The starting design is a 65-residue minibinder that sits against a strand and a helix of homoserine O-acetyltransferase from the Terrabacteria group. All structures and binding effects described here are computed predictions, not experimental measurements.

Target sequence: MYYHYGVPKYLLEKKLFGVFPHKSIDRFHPMMRGLDDVFYVPHSRHTEIRMEDIAKVKDLQILSYSEMAGVHLISDMDCRNFFLTGHSEYDQDTLAKEYFRDADKGLDIDLPYGYFPNDDVNMLPIVKWRSAANLFFTNWLNYFVYQRTPYDLTNSLQ

Starting binder sequence: QSIRELEREIKEQQARDKSGDEIVFDEKLAELYRKLFAQMRAEGAEGEIPAAIAELRRRQFAPPQ

Folding the sequences together gives this model.
Amino acid sequence: MYYHYGVPKYLLEKKLFGVFPHKSIDRFHPMMRGLDDVFYVPHSRHTEIRMEDIAKVKDLQILSYSEMAGVHLISDMDCRNFFLTGHSEYDQDTLAKEYFRDADKGLDIDLPYGYFPNDDVNMLPIVKWRSAANLFFTNWLNYFVYQRTPYDLTNSLQ
Amino acid sequence: QSIRELEREIKEQQARDKSGDEIVFDEKLAELYRKLFAQMRAEGAEGEIPAAIAELRRRQFAPPQ
């Protein structure tokens, strides 16, 4: 964000850590097609980007957000660049590894929000973010890679 | 430009786009995908495009090495 549009990052008082519910601002935007009304994204960060700073940039729009985790999907107005906050690339155990690493060092870390079933560190986490991540990639490919020319990719694949 | 060269350039751009707290889908990456698909069609490899997409999606969401 900063190198493209000069949007600053701010240090959080406490690490944003867990798997958070997100929602679309415009569910009919092509990037948001096929997503459930609530979808999930892992976050592990000490910084944030603020909605008011994005609003100052005329050429940016916000497409999705979390009431708990903040801004998620940002696009320029001509849809040439998309920025997704968070870590949809995480594996099932990535947040667990971070938690135990820091807890074993005696660092001040909370349990990851919405990650361990019943907040029980002995239970296997449930991956709730993989399908949304795949949809973002597929929507981008279909509507913004291919549609900048005639939409024919899916027909060619039959 | 060959299919292999385009796939390598996509991997390199994906690695650059994974820095920081953001996943980035930019116009450079989009142009590389467009060139890849055009070259695959030109070489008669259009039937292989779904497999290439699946592999590139997997790389987009793999952890950095």

The binder's short strand pairs with the target's, Ile23 and Phe25 making backbone hydrogen bonds to target Leu84 and Phe82. In the preceding loop, binder Asp21 forms a salt bridge with target Lys9. The binder's second and third helices cover a hydrophobic patch formed by target Phe137, Trp140 and Leu141. Each trial mutates the parent, meaning the best design so far.

## Trial 1: Tyr33Lys and Arg34Val

In the binder's second helix, Tyr33 lies against target Phe137, Trp140 and Leu141, while Arg34 hydrogen-bonds to the backbone of target Phe144 and Val145. The variant is dropped, as it is predicted to bind far worse. No reliable bound arrangement emerges. Placing a charged lysine on the hydrophobic patch is a plausible cause, although neither mutation is isolated.

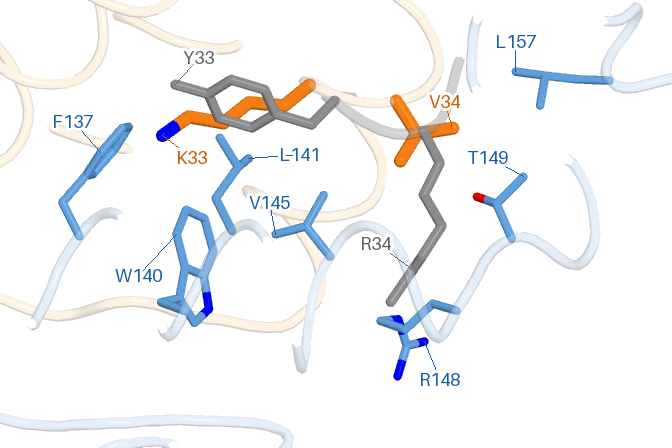
Tyr33Lys and Arg34Val near target Phe137, Trp140 and Val145, with old side chains gray, new ones orange and target residues blue. These views use one predicted model apiece and draw its polar contacts as dashes; only those that persist from model to model count as bonds in the text.

## Trial 2: Ile23Tyr and Tyr33Arg

Binder Ile23 pairs with target Leu84, and binder Tyr33 covers the hydrophobic patch. This variant is a weaker predicted binder than the parent. Tyr23 adds packing against target Leu84 and Glu89, but target Leu141 loses contact with binder positions 33 and 37. Arginine probably covers this nonpolar surface less well than an aromatic ring.

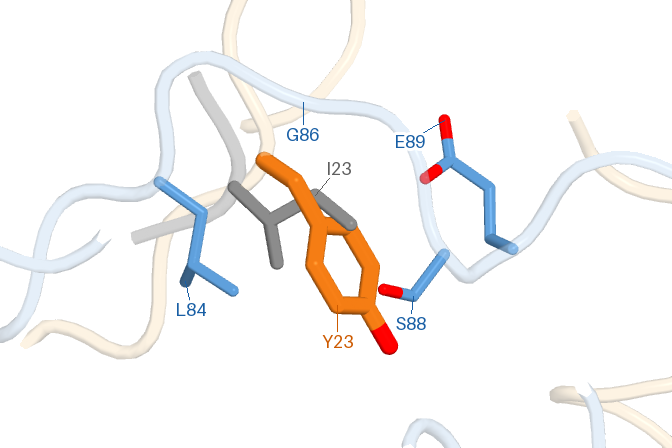
Ile23Tyr beside target Leu84, Ser88 and Glu89.

## Trial 3: Glu22Arg and Leu29Gly

Glu22, in the binder's loop, hydrogen-bonds to the backbone of target Met1; Leu29, in its second helix, rests on target Trp140. The prediction is impaired binding. Arg22 forms a salt bridge with target Glu89, but Gly29 hardly reaches the tryptophan, and the strand's hydrogen bond to target Leu84 disappears. These losses likely outweigh the new charge pair.

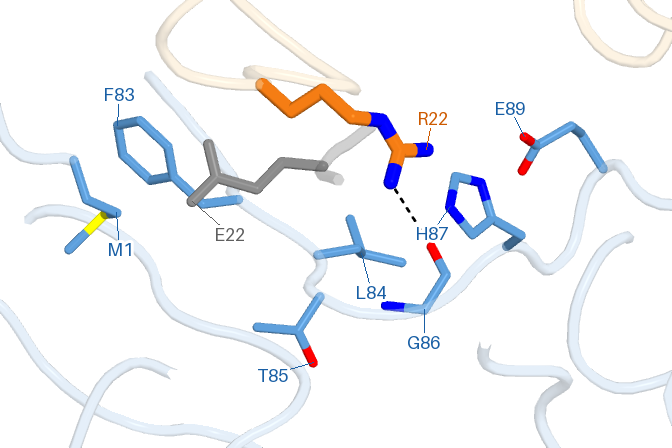
Glu22Arg with target Met1, His87 and Glu89.

## Trial 4: Glu22Gly and Tyr33Phe

The mutations remove the side chain touching target Met1 and the hydroxyl of the ring on the hydrophobic patch. The variant is predicted to bind more strongly than the parent and replaces it. Phe33 keeps the tyrosine's contacts, and Gly22 skims target residues 83 to 87. Binder Gly20 gains a backbone hydrogen bond to target His87, and binder Phe25 reaches target Met31. Glycine may let the loop settle closer, and phenylalanine may better suit the nonpolar patch; their contributions cannot be separated.

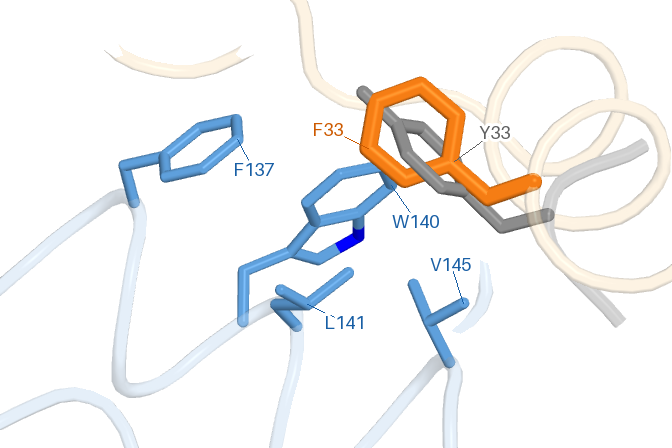
Tyr33Phe with target Phe137, Trp140 and Leu141.

## Trial 5: Gly20Thr and Gly22Leu

Both binder glycines lie near target His87, to which Gly20 makes a backbone hydrogen bond. The variant is set aside for weaker predicted binding. Leu22 contacts target Met1, Phe83 and Thr85, but the loop loses its backbone hydrogen bonds to target Gly86 and His87. The added bulk appears to displace the loop.

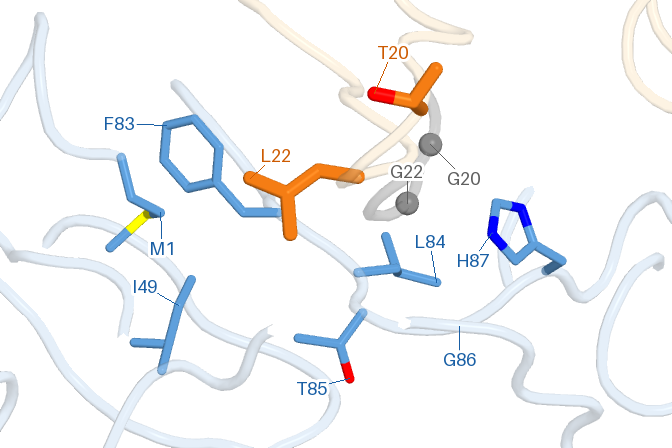
Gly20Thr and Gly22Leu near target Met1, Phe83 and His87.

## Trial 6: Val24Leu and Ala30Tyr

Val24, on the binder's strand, contacts target Phe83, while Ala30, in its second helix, only grazes target Trp140 and Val145. Relative to the parent, this is a weaker predicted binder. Leu24 keeps the valine's contact, and Tyr30 reaches target Phe144 and Val145, but binder Arg34 loses its hydrogen bond to target Phe144. The large ring may crowd the facing helices.

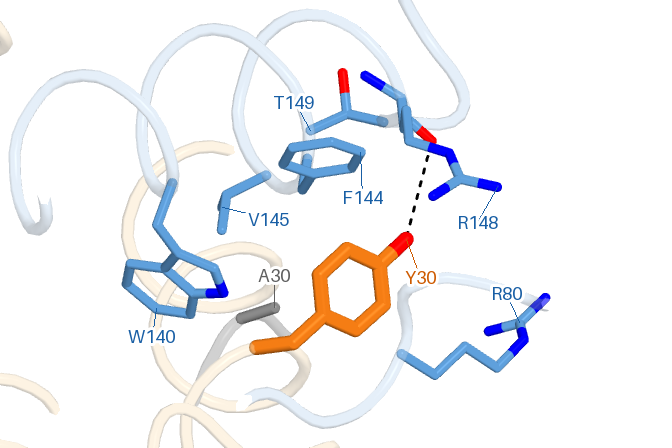
Ala30Tyr beside target Trp140, Phe144 and Val145.

## Trial 7: Gly20Pro and Phe61Asn

Binder Gly20 hydrogen-bonds to target His87, and Phe61, in the binder's third helix, touches target Ser88, Glu89, Ala133, Asn134 and Phe137. Modelling gives improved binding, and both mutations carry forward. Pro20 retains the backbone hydrogen bond, whereas Asn61 only brushes target Glu89 and Asp91. Packing is lost, so the contacts do not explain the gain. Proline may stiffen the loop, or asparagine may better suit the partly polar surroundings.

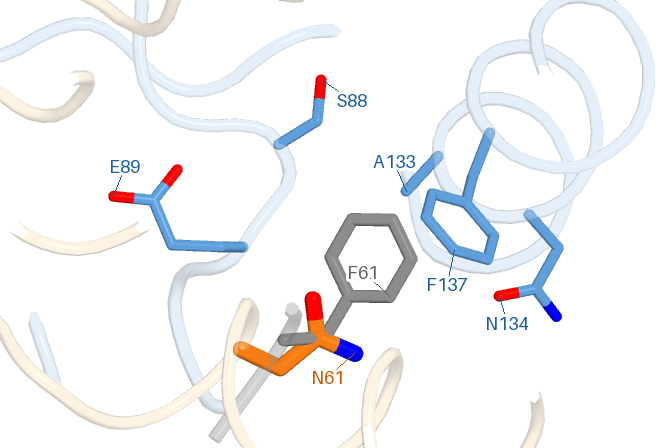
Phe61Asn with target Glu89, Ala133, Asn134 and Phe137.

## Trial 8: Arg34Glu and Asn61Asp

Binder Arg34 hydrogen-bonds to the backbone of target Phe144 and Val145, and binder Asn61 lies near target Glu89 and Asp91. The variant is predicted to bind about as strongly as the parent, which is retained. Glu34 gives up the hydrogen bonds, and both new side chains make only marginal contact. The arginine's bonds therefore seem dispensable.

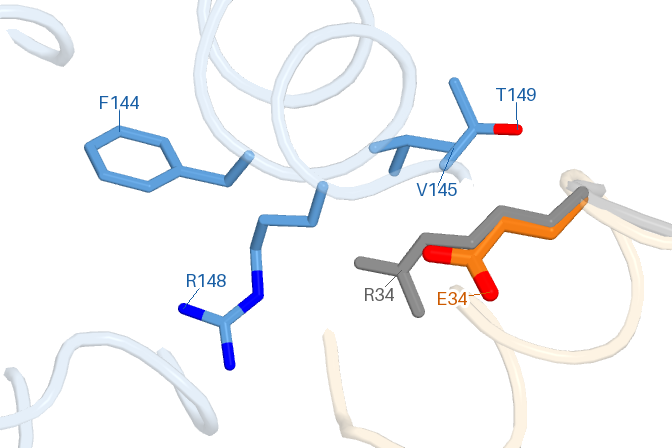
Arg34Glu near target Phe144, Val145 and Arg148.

## Trial 9: Pro20Leu and Ala30Trp

Binder Pro20 holds the backbone hydrogen bond to target His87, and binder Ala30 lightly touches target Trp140 and Val145. With far worse predicted binding, the variant is dropped. It has no dependable placement from which to read contacts. Tryptophan may be too large for the space between the helices, and leucine may loosen the loop.

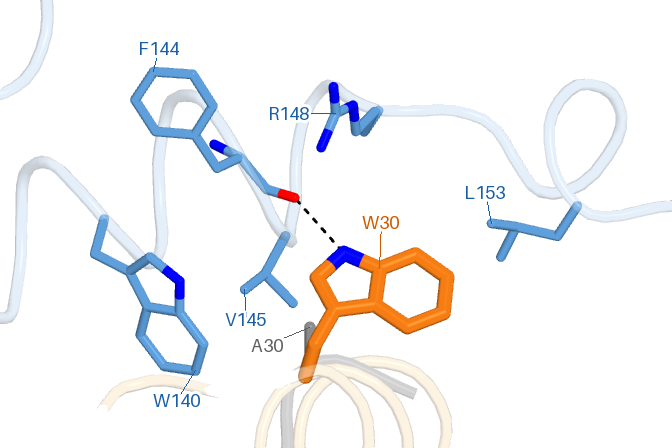
Ala30Trp with target Trp140, Phe144 and Val145.

## Trial 10: Gly22Thr and Asn61Lys

Binder Gly22 skims target residues 84 to 87, and binder Asn61 brushes target Glu89 and Asp91. This variant is a much weaker predicted binder than the parent. Thr22 meets target Phe83, and Lys61 forms a salt bridge with target Asp91. These added contacts do not account for the decline, though the loop may need a backbone shape that favors glycine.

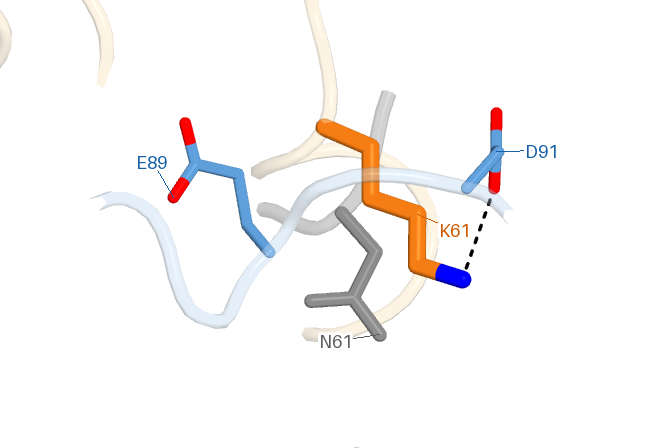
Asn61Lys beside target Glu89 and Asp91.

## Trial 11: Asp21Asn and Ala62Gln

Binder Asp21 forms a salt bridge with target Lys9 and hydrogen bonds with target Thr47 and Gly86; Ala62, in the binder's tail, has no stable contact. The computed result is essentially unaltered binding, and the parent stays. Asn21 keeps the hydrogen bonds without the salt bridge, and Gln62 remains unengaged. The charge at position 21 thus appears unnecessary.

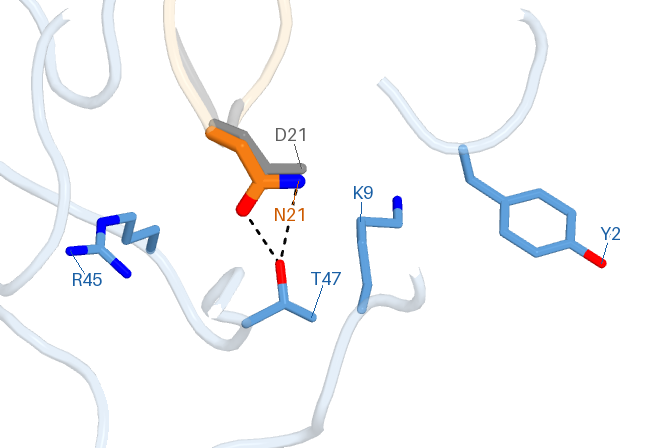
Asp21Asn with target Lys9, Arg45 and Thr47.

## Trial 12: Asp21Ser and Gly22Thr

In the binder's loop, Asp21 engages target Lys9, Thr47 and Gly86, while Gly22 makes only glancing contact. The variant is expected to bind less strongly than the parent. Ser21 hydrogen-bonds to target Lys9 and Gly86 but not Thr47, and Thr22 again meets target Phe83. The missing hydrogen bond, the loss of glycine or both could be responsible.

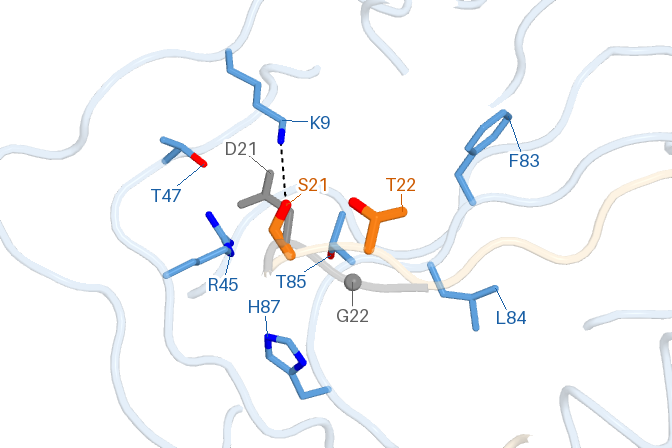
Asp21Ser and Gly22Thr near target Lys9, Thr47 and Phe83.

## Trial 13: Phe25Ile and Arg41Ser

Phe25 projects from the binder's strand among target Met31, Leu84, Phe136, Phe137 and Trp140; Arg41, in the binder's second helix, has no lasting contact. The variant is discarded, with worse predicted binding. Ile25 preserves its backbone pairing but, of that group, touches only Leu84 and Trp140. Backbone-mediated hydrogen bonds to target Asn81 and Gly86 also disappear. Isoleucine probably underfills the pocket.

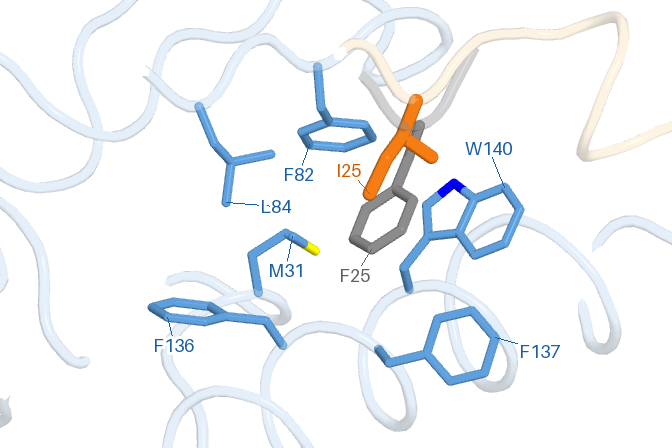
Phe25Ile among target Met31, Leu84, Phe136, Phe137 and Trp140.

## Trial 14: Gly22Leu, Val24Phe and Ile49Asn

Binder Gly22 skims target residues 84 to 87, binder Val24 rests on target Phe83, and Ile49, in the binder's third helix, grazes target Tyr146. The variant is a far weaker predicted binder than the parent. Its position on the target is uncertain. Bulk at positions 22 and 24 may obstruct strand pairing, although an effect of Asn49 cannot be excluded.

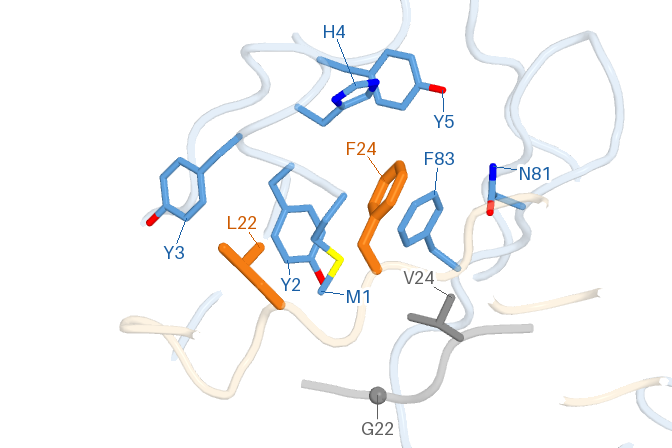
Gly22Leu and Val24Phe, overlaid on the parent's pose, near target Met1, His4 and Phe83.

## Trial 15: Pro20Gly and Gly22Glu

Binder Pro20, bonded to target His87, and the lightly contacting Gly22 both revert to their starting residues. Modelling indicates impaired binding. Glu22 regains target Met1, but the loop's hydrogen bonds to target Gly86 and His87 are lost. This suggests that close backbone contact is worth more than reaching the methionine.

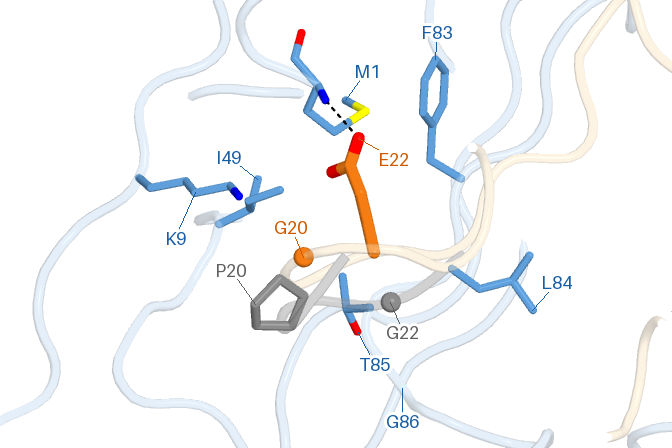
Pro20Gly and Gly22Glu with target Met1, Thr85 and Gly86.

## Trial 16: Ile23Phe, Lys28Glu and Ala62Ser

Binder Ile23 both pairs with and leans against target Leu84; Lys28, in the binder's second helix, and Ala62, in its tail, lack stable contacts. The variant is predicted to bind more strongly and becomes the parent. Phe23 keeps the isoleucine's interactions, Glu28 stays unengaged, and Ser62 just reaches target Glu89. Binder Arg57 gains a hydrogen bond to target Thr138, and binder Asn61 gains one to the backbone of target Ala133. The third helix may be better seated, but no single mutation can be credited.

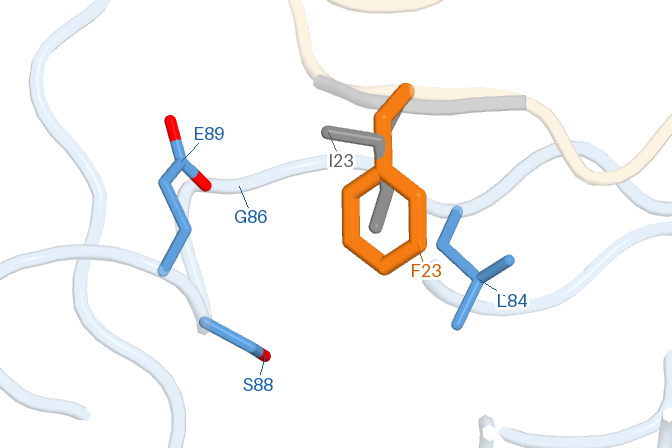
Ile23Phe beside target Leu84, Ser88 and Glu89.

## Trial 17: Pro20His and Phe37Asp

Binder Pro20 hydrogen-bonds to target His87, and Phe37, in the binder's second helix, lies against target Leu141 and Tyr146. The variant is dropped for far worse predicted binding. His20 loses the hydrogen bond, and Asp37 retains only target Tyr146. A carboxylate beside the hydrophobic patch and a looser loop are both likely costs, despite a new salt bridge between binder Glu27 and target Arg80.

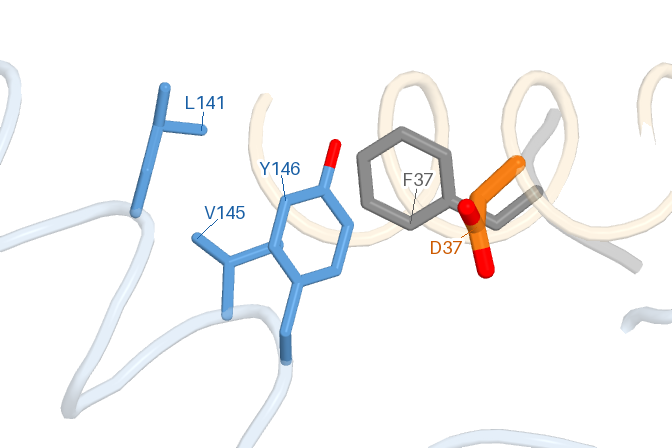
Phe37Asp with target Leu141, Val145 and Tyr146.

## Final design and target preferences

The best design comes from trial 16 and is predicted to bind far better than the start, with a confidently modelled interface. It carries Gly20Pro, Glu22Gly, Ile23Phe, Lys28Glu, Tyr33Phe, Phe61Asn and Ala62Ser.

Final binder sequence: QSIRELEREIKEQQARDKSPDGFVFDEELAELFRKLFAQMRAEGAEGEIPAAIAELRRRQNSPPQ

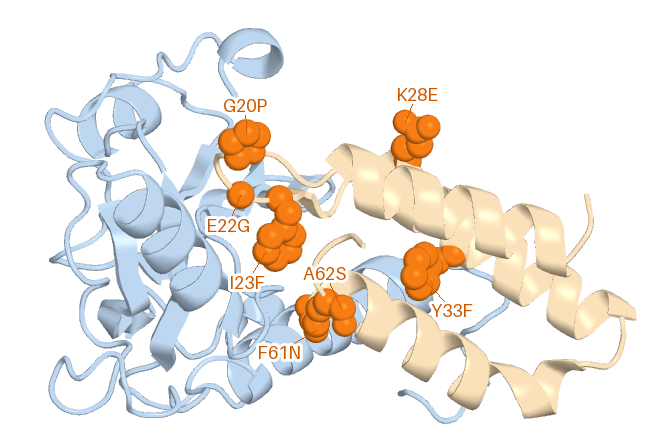
The final complex, with the target pale blue, the binder pale orange and side chains that differ from the start as orange spheres.

Because every trial combines mutations, preferences at single positions are inferences. The predictions favor a binder strand paired with target Phe82 and Leu84, carrying Phe23, a compact Val24 and a pocket-filling Phe25. Ahead of it, they favor Pro20, aspartate or asparagine at 21, and Gly22, which accompany backbone hydrogen bonds to target Gly86 and His87. The target patch of Phe137, Trp140 and Leu141 is best served by nonpolar binder residues: Leu29, Phe33, Phe37 and the unvaried Ile53. At its edge, polar binder Arg57 and Asn61 supply hydrogen bonds, while binder position 34 appears to tolerate charge reversal.

The predictions disfavor charge at binder positions 33 and 37, large rings at 30, and smaller side chains at 25 and 29. Every variant that replaces Gly22 also has weaker predicted binding, even when the new side chain adds contacts.